Interviewer: What is the target, and where does the binder sit?

Designer: It is Immunity protein 10 from Burkholderiales. A nanobody is modelled against several of its strands and the adjoining loops. Every structure and effect on binding here comes from computation, not experiment.

Interviewer: The target sequence is: MSTFEFHANCVVTQDPNCEGHLVGFADQDAAQIYLMLQRAYEYDEQDRELGMDTYYVEWCNQENSGYGGIRQFSLHRNLAELVFDPDVSAELDGLHQVSISFELDENQFELLKQALQKIFENSDCLKI

The starting nanobody is: EVQLVESGGGLVQAGGSLRLSCVASGITSGLLFMAWYRQPPGNERDWVATIFGGETKYADSVKGRFTVSRDNAKNTLYLQMNSLEPEDTATYYCWDVRRNIWGQGTLVTVSS

This is the structural model for those sequences.
Amino acid sequence: MSTFEFHANCVVTQDPNCEGHLVGFADQDAAQIYLMLQRAYEYDEQDRELGMDTYYVEWCNQENSGYGGIRQFSLHRNLAELVFDPDVSAELDGLHQVSISFELDENQFELLKQALQKIFENSDCLKI
Amino acid sequence: EVQLVESGGGLVQAGGSLRLSCVASGITSGLLFMAWYRQPPGNERDWVATIFGGETKYADSVKGRFTVSRDNAKNTLYLQMNSLEPEDTATYYCWDVRRNIWGQGTLVTVSS
């Protein structure tokens, strides 16, 4: 069971070239510490059959990734705390919990909140 | 297999400009999370700039002078370098952060 903490000096809430919703938290100075969430606008039947009809999670590299499995995402004004189910934790290099600090102005925080609400549409893990 | 190839380096006078390119091959998705690093002669690699989704960030030493951009249709990352100084002399590397893949580097020499 591993718990990690980092400060995100880069918070991403959109990519105009992405065909879906995106939230990213990164320590750009270290560059190898990041958490990324994505959700496609639409899912086809193959996505549903493969369990890929939900949000995608990536931790620090593309090989540490999975679909769904966030038990709780608590969003505070300057802190995000995530707890992962054991199944997805196994896919994320054993990550069970991460605390991410950040500094955003009011408009940036509102954009983050809106992006997370889209990511977790039809999921009940987001606590604001 | 993904490969990154930098180009555009060379010798330039102080105050001049260069545009570096980093072409990615072997990918089927865009360049979501990319960075530029540089290694001055005899020193460690230093962070220069990052692009992650719609966000860009720069080291203090290059803010206002360097601009990172990308063209996902061409799988190419760019670094526009203006108002170059001798201290910008380094080998410049692009990095695909998600895949942890580095290019071979392109040498920039800024003379007085």
């Amino acid at each position: 069971m591993s718990t990690f903490e980092f400060h995100a000096n880069c918070v991403v809430t959109q990519d105009p070239n992405c065909e879906g919703h995106l939230v990213g938290f990164a320590d750009q100075d270290a560059a190898q510490i990041y958490l990324m969430l994505q959700r496609a606008y639409e899912y086809d039947e193959q996505d549903r059959e493969l369990g890929m009809d939900t949000y995608y999670v990536e931790w620090c590299n593309q090989e540490n990734s999975g679909y769904g499995g966030i038990r709780q995402f608590s969003l505070h004004r300057n802190l995000a705390e995530l707890v992962f189910d054991p199944d997805v934790s196994a896919e994320l290099d054993g990550l069970h919990q991460v605390s991410i600090s950040f500094e955003l102005d009011e408009n940036q925080f509102e954009l983050l909140k809106q992006a997370l609400q889209k990511i977790f549409e039809n999921s009940d893990c987001l606590k604001i | 297999e993904v490969q990154l190839v930098e180009s555009g380096g060379g010798l330039v006078q102080a105050g001049g400009s260069l545009r570096l390119s980093c072409v990615a091959s072997g990918i089927t998705s865009g360049l979501l999370f990319m960075a530029w690093y540089r290694q001055p002669p005899g020193n460690e690699r230093d962070w220069v700039a990052t692009i992650f989704g719609g966000e860009t960030k720069y080291a203090d030493s290059v803010k206002g002078r360097f601009t990172v951009s990308r063209d996902n249709a061409k799988n190419t990352l760019y670094l526009q370098m203006n108002s170059l100084e001798p201290e910008d002399t380094a080998t410049y590397y692009c990095w695909d952060v998600r895949r942890n893949i580095w290019g071979q580097g392109t040498l920039v020499t800024v003379s007085s």

Numbering runs sequentially along each chain, not by an antibody scheme. Is the nanobody mutant Phe33→Ile/Glu55→Asp/Asn100→Thr better, worse or tied?

Designer: Far worse, by prediction, so the start remains the incumbent, the best design so far. Phe33 in CDR1 rests on the target's Ala26 and Tyr34, and Glu55 in CDR2 on its Cys10 and Val12, while Asn100 in CDR3 has no steady partner. The mutant cannot be placed reliably, and no single substitution can be blamed.

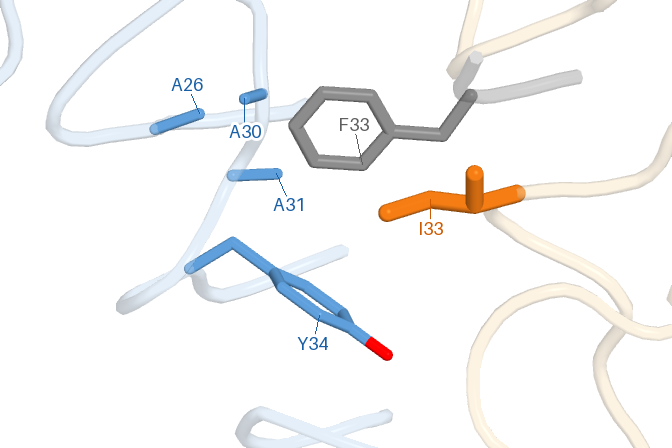
Phe33→Ile near target Ala26 and Tyr34, with the old side chain gray, the new one orange and target residues blue. Each close-up shows one of several predicted models, with close polar atoms joined by dashes; some don't hold up in repeat predictions, and the text doesn't count them.

Interviewer: Could Phe52→Ser boost binding?

Designer: No, predicted binding drops sharply. This CDR2 ring covers the target's Cys10, Val12, Gly24, Ala26 and Met36, a largely nonpolar strand surface. Small, polar serine probably leaves it uncovered, and no dependable pose emerges.

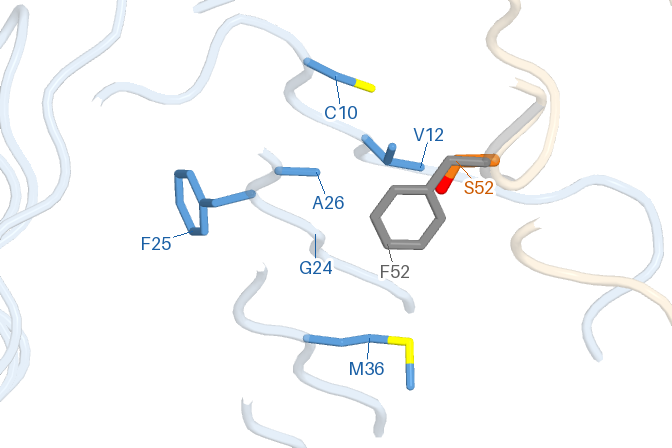
Phe52→Ser, overlaid on the incumbent's pose, near target Cys10, Val12 and Ala26.

Interviewer: Does Leu32→Pro/Gly54→Arg/Arg98→Gln strengthen or weaken the complex?

Designer: It greatly weakens the modelled complex, leaving its geometry uncertain. Leu32 in CDR1 lies against target Leu22 and Met36, and Gly54 in CDR2 grazes target Val12, Gln14 and Pro16. Arg98 in CDR3 forms a salt bridge with target Glu58 and a backbone hydrogen bond with target Gln62. Glutamine lacks the charge, proline restricts the backbone and arginine adds bulk, so any could contribute.

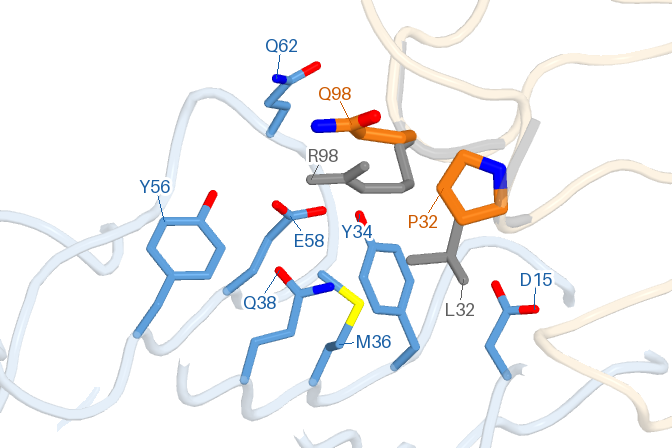
Arg98→Gln and Leu32→Pro, overlaid on the incumbent's pose, near target Met36, Glu58 and Gln62.

Interviewer: Is Phe52→Met a favourable change?

Designer: No, it is predicted to be very unfavourable, with no trustworthy placement. Methionine is hydrophobic too, which suggests that the patch around target Val12 and Gly24 also needs the shape of a flat, rigid ring.

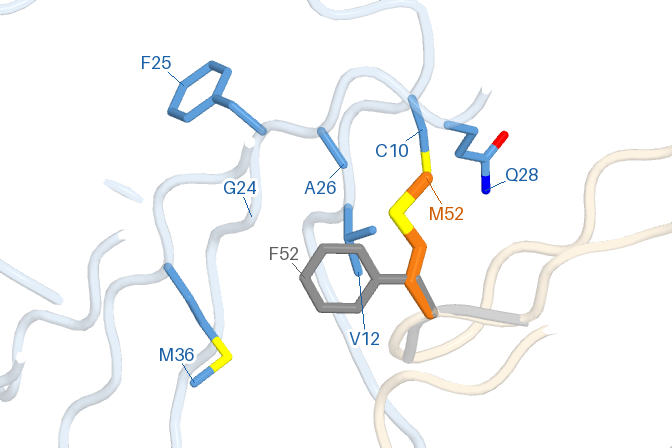
Phe52→Met, overlaid on the incumbent's pose, near target Val12, Gly24 and Met36.

Interviewer: Would Gly54→Arg alone bind any differently from the incumbent?

Designer: Yes, far more weakly in the prediction. Glycine only skims the target around Gln14 and Pro16. A long, positive side chain may fit poorly there, though without a reliable pose that is conjecture.

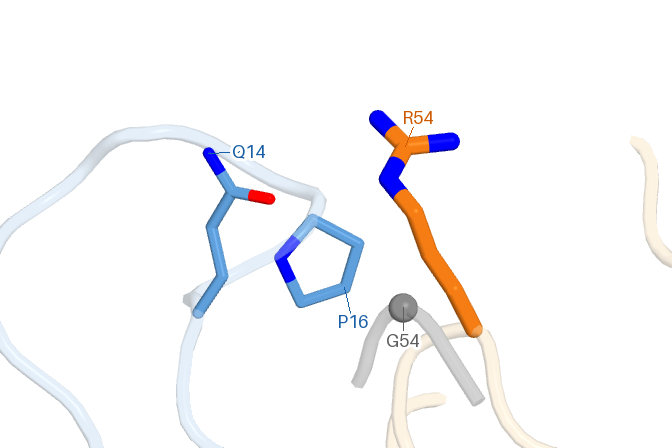
Gly54→Arg near target Gln14 and Pro16.

Interviewer: How would you tag Phe33→Val: better, worse or tie?

Designer: Much worse, as computed, and without a settled binding mode. Short, branched valine may fail to reach target Ala26 and Tyr34 as the ring does.

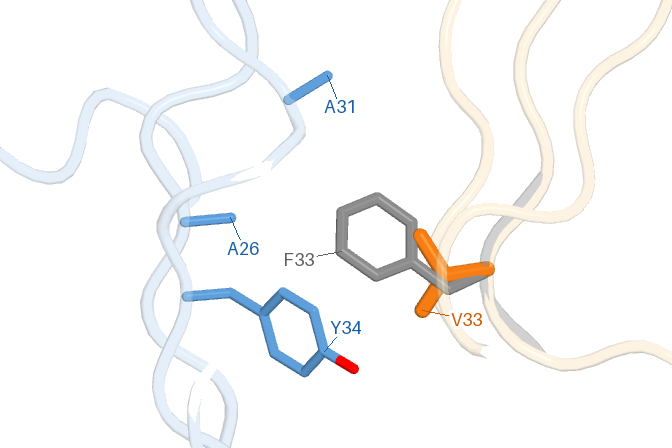
Phe33→Val, overlaid on the incumbent's pose, near target Ala26, Ala31 and Tyr34.

Interviewer: Could Leu32→Asn raise affinity?

Designer: No, predicted affinity falls. Leucine nestles against target Leu22 and Met36, whereas asparagine merely brushes them, along with Asp15 and Gln38. A polar amide probably suits that greasy spot poorly. Elsewhere, binder Tyr37 gains contact with target Ala30 and binder Arg98 with target Met36, but binder Phe33 leaves target Ala26, and binder Thr50 and Lys57 leave target Gln28.

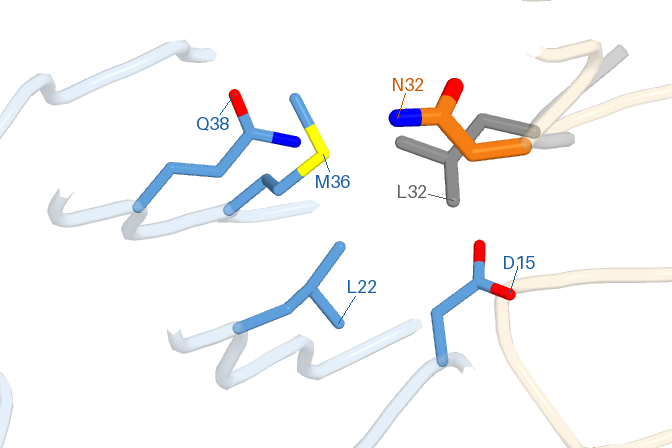
Leu32→Asn near target Asp15, Leu22, Met36 and Gln38.

Interviewer: Does Arg98→Phe strengthen or weaken the complex?

Designer: It is predicted to weaken it severely. No clear pose remains, plausibly because an uncharged ring cannot replace the salt bridge to target Glu58.

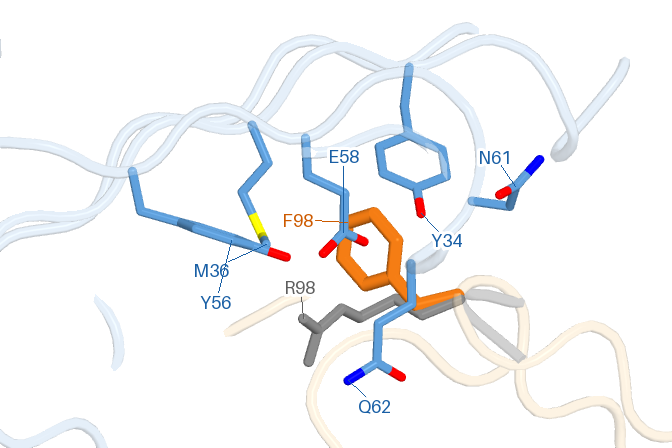
Arg98→Phe, overlaid on the incumbent's pose, near target Tyr34, Glu58 and Gln62.

Interviewer: Could you say whether Phe33→Leu/Thr50→Ala/Phe52→Trp is favourable?

Designer: It is strongly unfavourable in the model, and its placement is unresolved. Leucine changes the contact with target Ala26 and Tyr34, alanine trims a CDR2 side chain that meets target Gln28, and tryptophan may be too large for the patch under binder Phe52. This mutant cannot separate those effects.

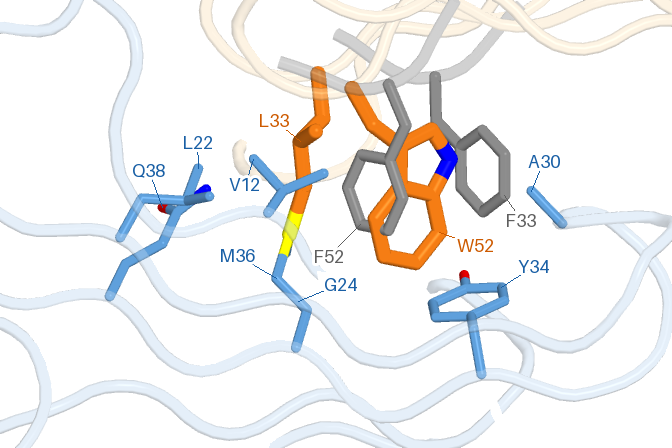
Phe52→Trp and Phe33→Leu near target Val12, Gly24, Tyr34 and Met36.

Interviewer: Would Arg98→Gly change binding?

Designer: Yes, binding is expected to be far weaker, with no convincing pose. Glycine removes the side chain that pairs with target Glu58 and may also loosen CDR3.

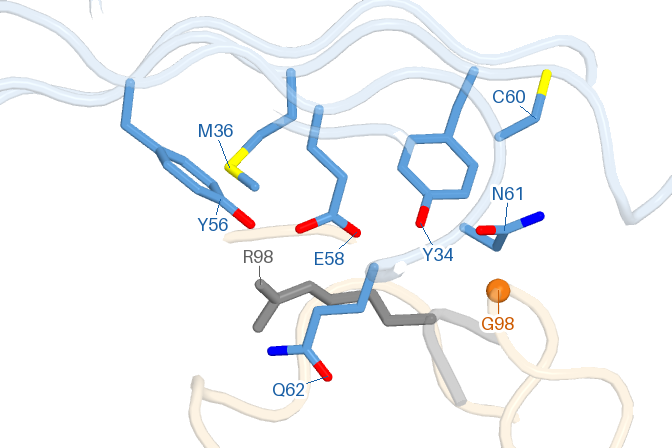
Arg98→Gly near target Tyr56, Glu58 and Gln62.

Interviewer: Is Arg98→Tyr better, worse or a tie?

Designer: Far worse, by prediction, and it cannot be positioned with confidence. Tyrosine can donate a hydrogen bond, but that apparently does not replace a positive charge beside target Glu58.

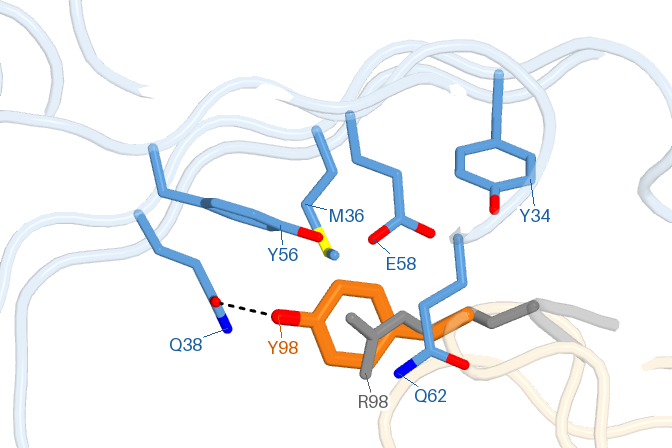
Arg98→Tyr near target Tyr34, Tyr56 and Glu58.

Interviewer: Could Arg99→Gly boost binding?

Designer: Yes, predicted binding improves, and this mutant becomes the incumbent. This CDR3 position only grazes target Gln62 before and after, so the contacts do not explain the gain.

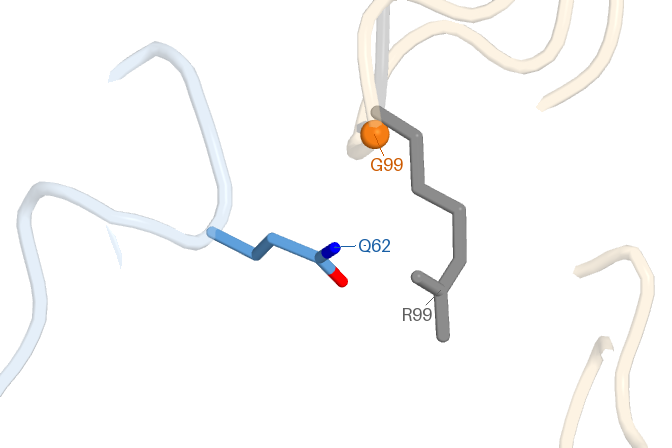
Arg99→Gly near target Gln62.

Interviewer: On that background, does Phe33→Leu strengthen or weaken the complex?

Designer: It strengthens the modelled complex and is carried forward. Leucine keeps target Tyr34 and trades target Ala26 for Ala31. Binder Asn72 gains contact with target Asn17, while binder Thr50 loses target Gln28. A ring seems unnecessary here, and leucine may offer reach that valine lacks, though valine was tried before Arg99→Gly. Leucine's earlier appearance in a losing triple shows how a combination can hide a useful substitution.

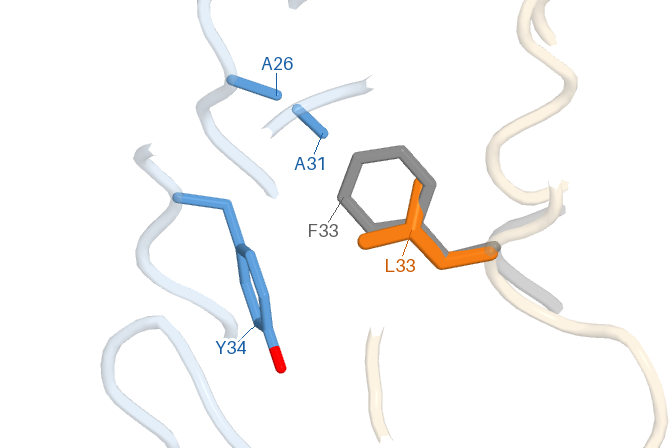
Phe33→Leu near target Ala26, Ala31 and Tyr34.

Interviewer: Is Thr28→Ser/Gly53→Ser/Gly54→Asp favourable?

Designer: Yes, it is predicted to be favourable, and all three join the incumbent. In CDR2, Gly53 hardly meets the target, whereas serine sits against target Val12 and Asp15 and hydrogen-bonds to Asp15 and the Gln14 backbone. Binder Thr50 and Lys57 regain target Gln28, and Lys57 shifts its packing from target Cys10 to Asn9.

There are possible costs. Gly54's backbone hydrogen bond to target Gln14, present in the previous incumbent, gives way to an aspartate near the like-charged target Asp15. In CDR1, Ser28 loses threonine's faint touch on target Gln62. Ser53 is a plausible source of the gain, but no mutant isolates it.

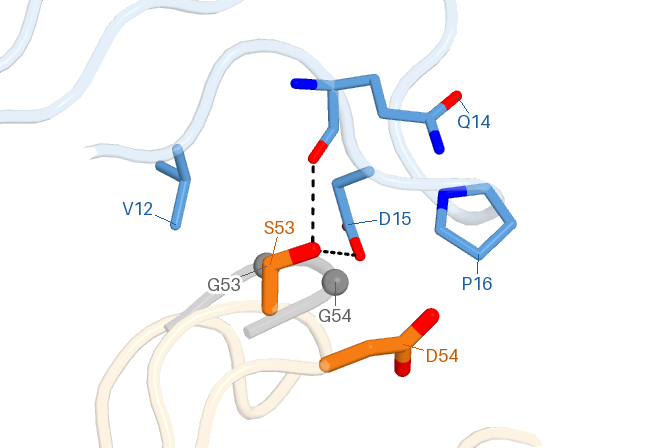
Gly53→Ser and Gly54→Asp near target Val12, Gln14, Asp15 and Pro16.

Interviewer: Would Arg98→Ile bind any differently from this incumbent?

Designer: Yes, far more weakly, as computed. Isoleucine keeps the contacts with target Met36 and Gln62, including the backbone hydrogen bond, and adds target Tyr34. Binder Ser28 gains a hydrogen bond to target Gln62, and binder Lys57 loses its packing against target Asn9. The salt bridge to target Glu58 is gone, suggesting that nonpolar contact cannot make up for it.

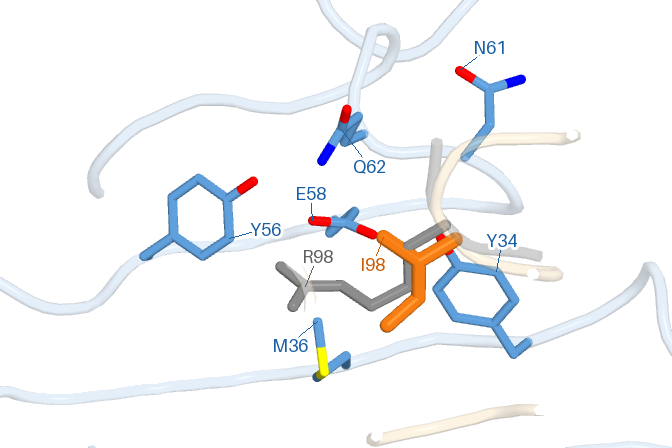
Arg98→Ile near target Tyr34, Met36, Glu58 and Gln62.

Interviewer: How would you tag Phe52→Leu/Val97→Ala/Arg98→Leu?

Designer: Far worse in the prediction, with no credible pose. It removes the ring over target Cys10 and Val12, shortens a CDR3 side chain against target Ala31 and Tyr34, and drops the charge facing target Glu58. Each one's share is unknown.

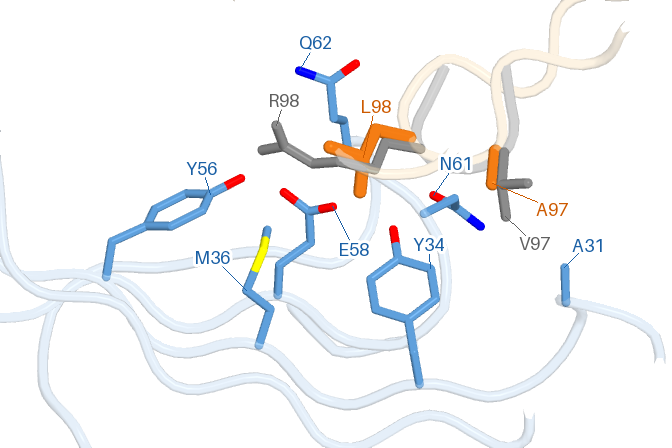
Arg98→Leu and Val97→Ala, overlaid on the incumbent's pose, near target Ala31, Tyr34 and Glu58.

Interviewer: Which design is best overall?

Designer: The one carrying Thr28→Ser/Phe33→Leu/Gly53→Ser/Gly54→Asp/Arg99→Gly. It is predicted to bind far better than the start, with a confidently modelled interface. Its sequence is: EVQLVESGGGLVQAGGSLRLSCVASGISSGLLLMAWYRQPPGNERDWVATIFSDETKYADSVKGRFTVSRDNAKNTLYLQMNSLEPEDTATYYCWDVRGNIWGQGTLVTVSS

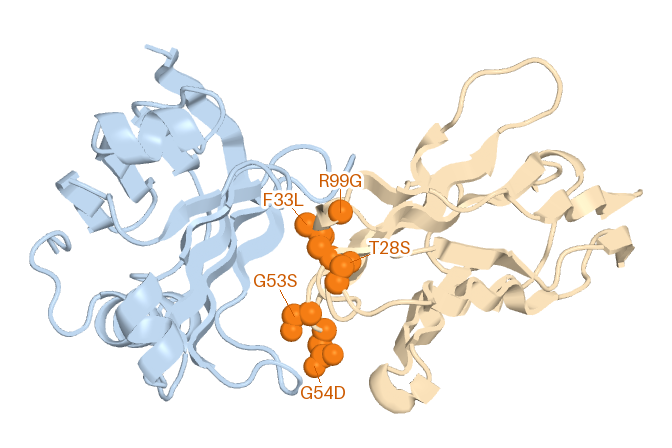
The whole final complex, with the target pale blue, the binder pale orange and side chains that differ from the start as orange spheres.

Interviewer: What does this target want from a binder?

Designer: The predictions favour two anchors: Phe52 across the nonpolar strand surface, and Arg98 paired with target Glu58. Beside them, they favour leucine at binder position 32, against target Leu22 and Met36, and at 33, against target Tyr34. Glycine is preferred to arginine at 99, and Ser53, introduced with Ser28 and Asp54, supplies hydrogen bonds to the target's Gln14 and Asp15.

Around that core, binder Trp95 and Val97 cover target Ala31. The framework contributes too, with Tyr37 and Trp47 at the target loop around Ala30, Arg70 pairing with target Asp15, and Asn72 bonding to target Asn17, though none of these is varied alone.

The predictions argue against uncharged replacements at binder position 98, serine or methionine at 52, asparagine at 32, valine at 33 and arginine at 54. They favour keeping the anchors and refining the positions next to them.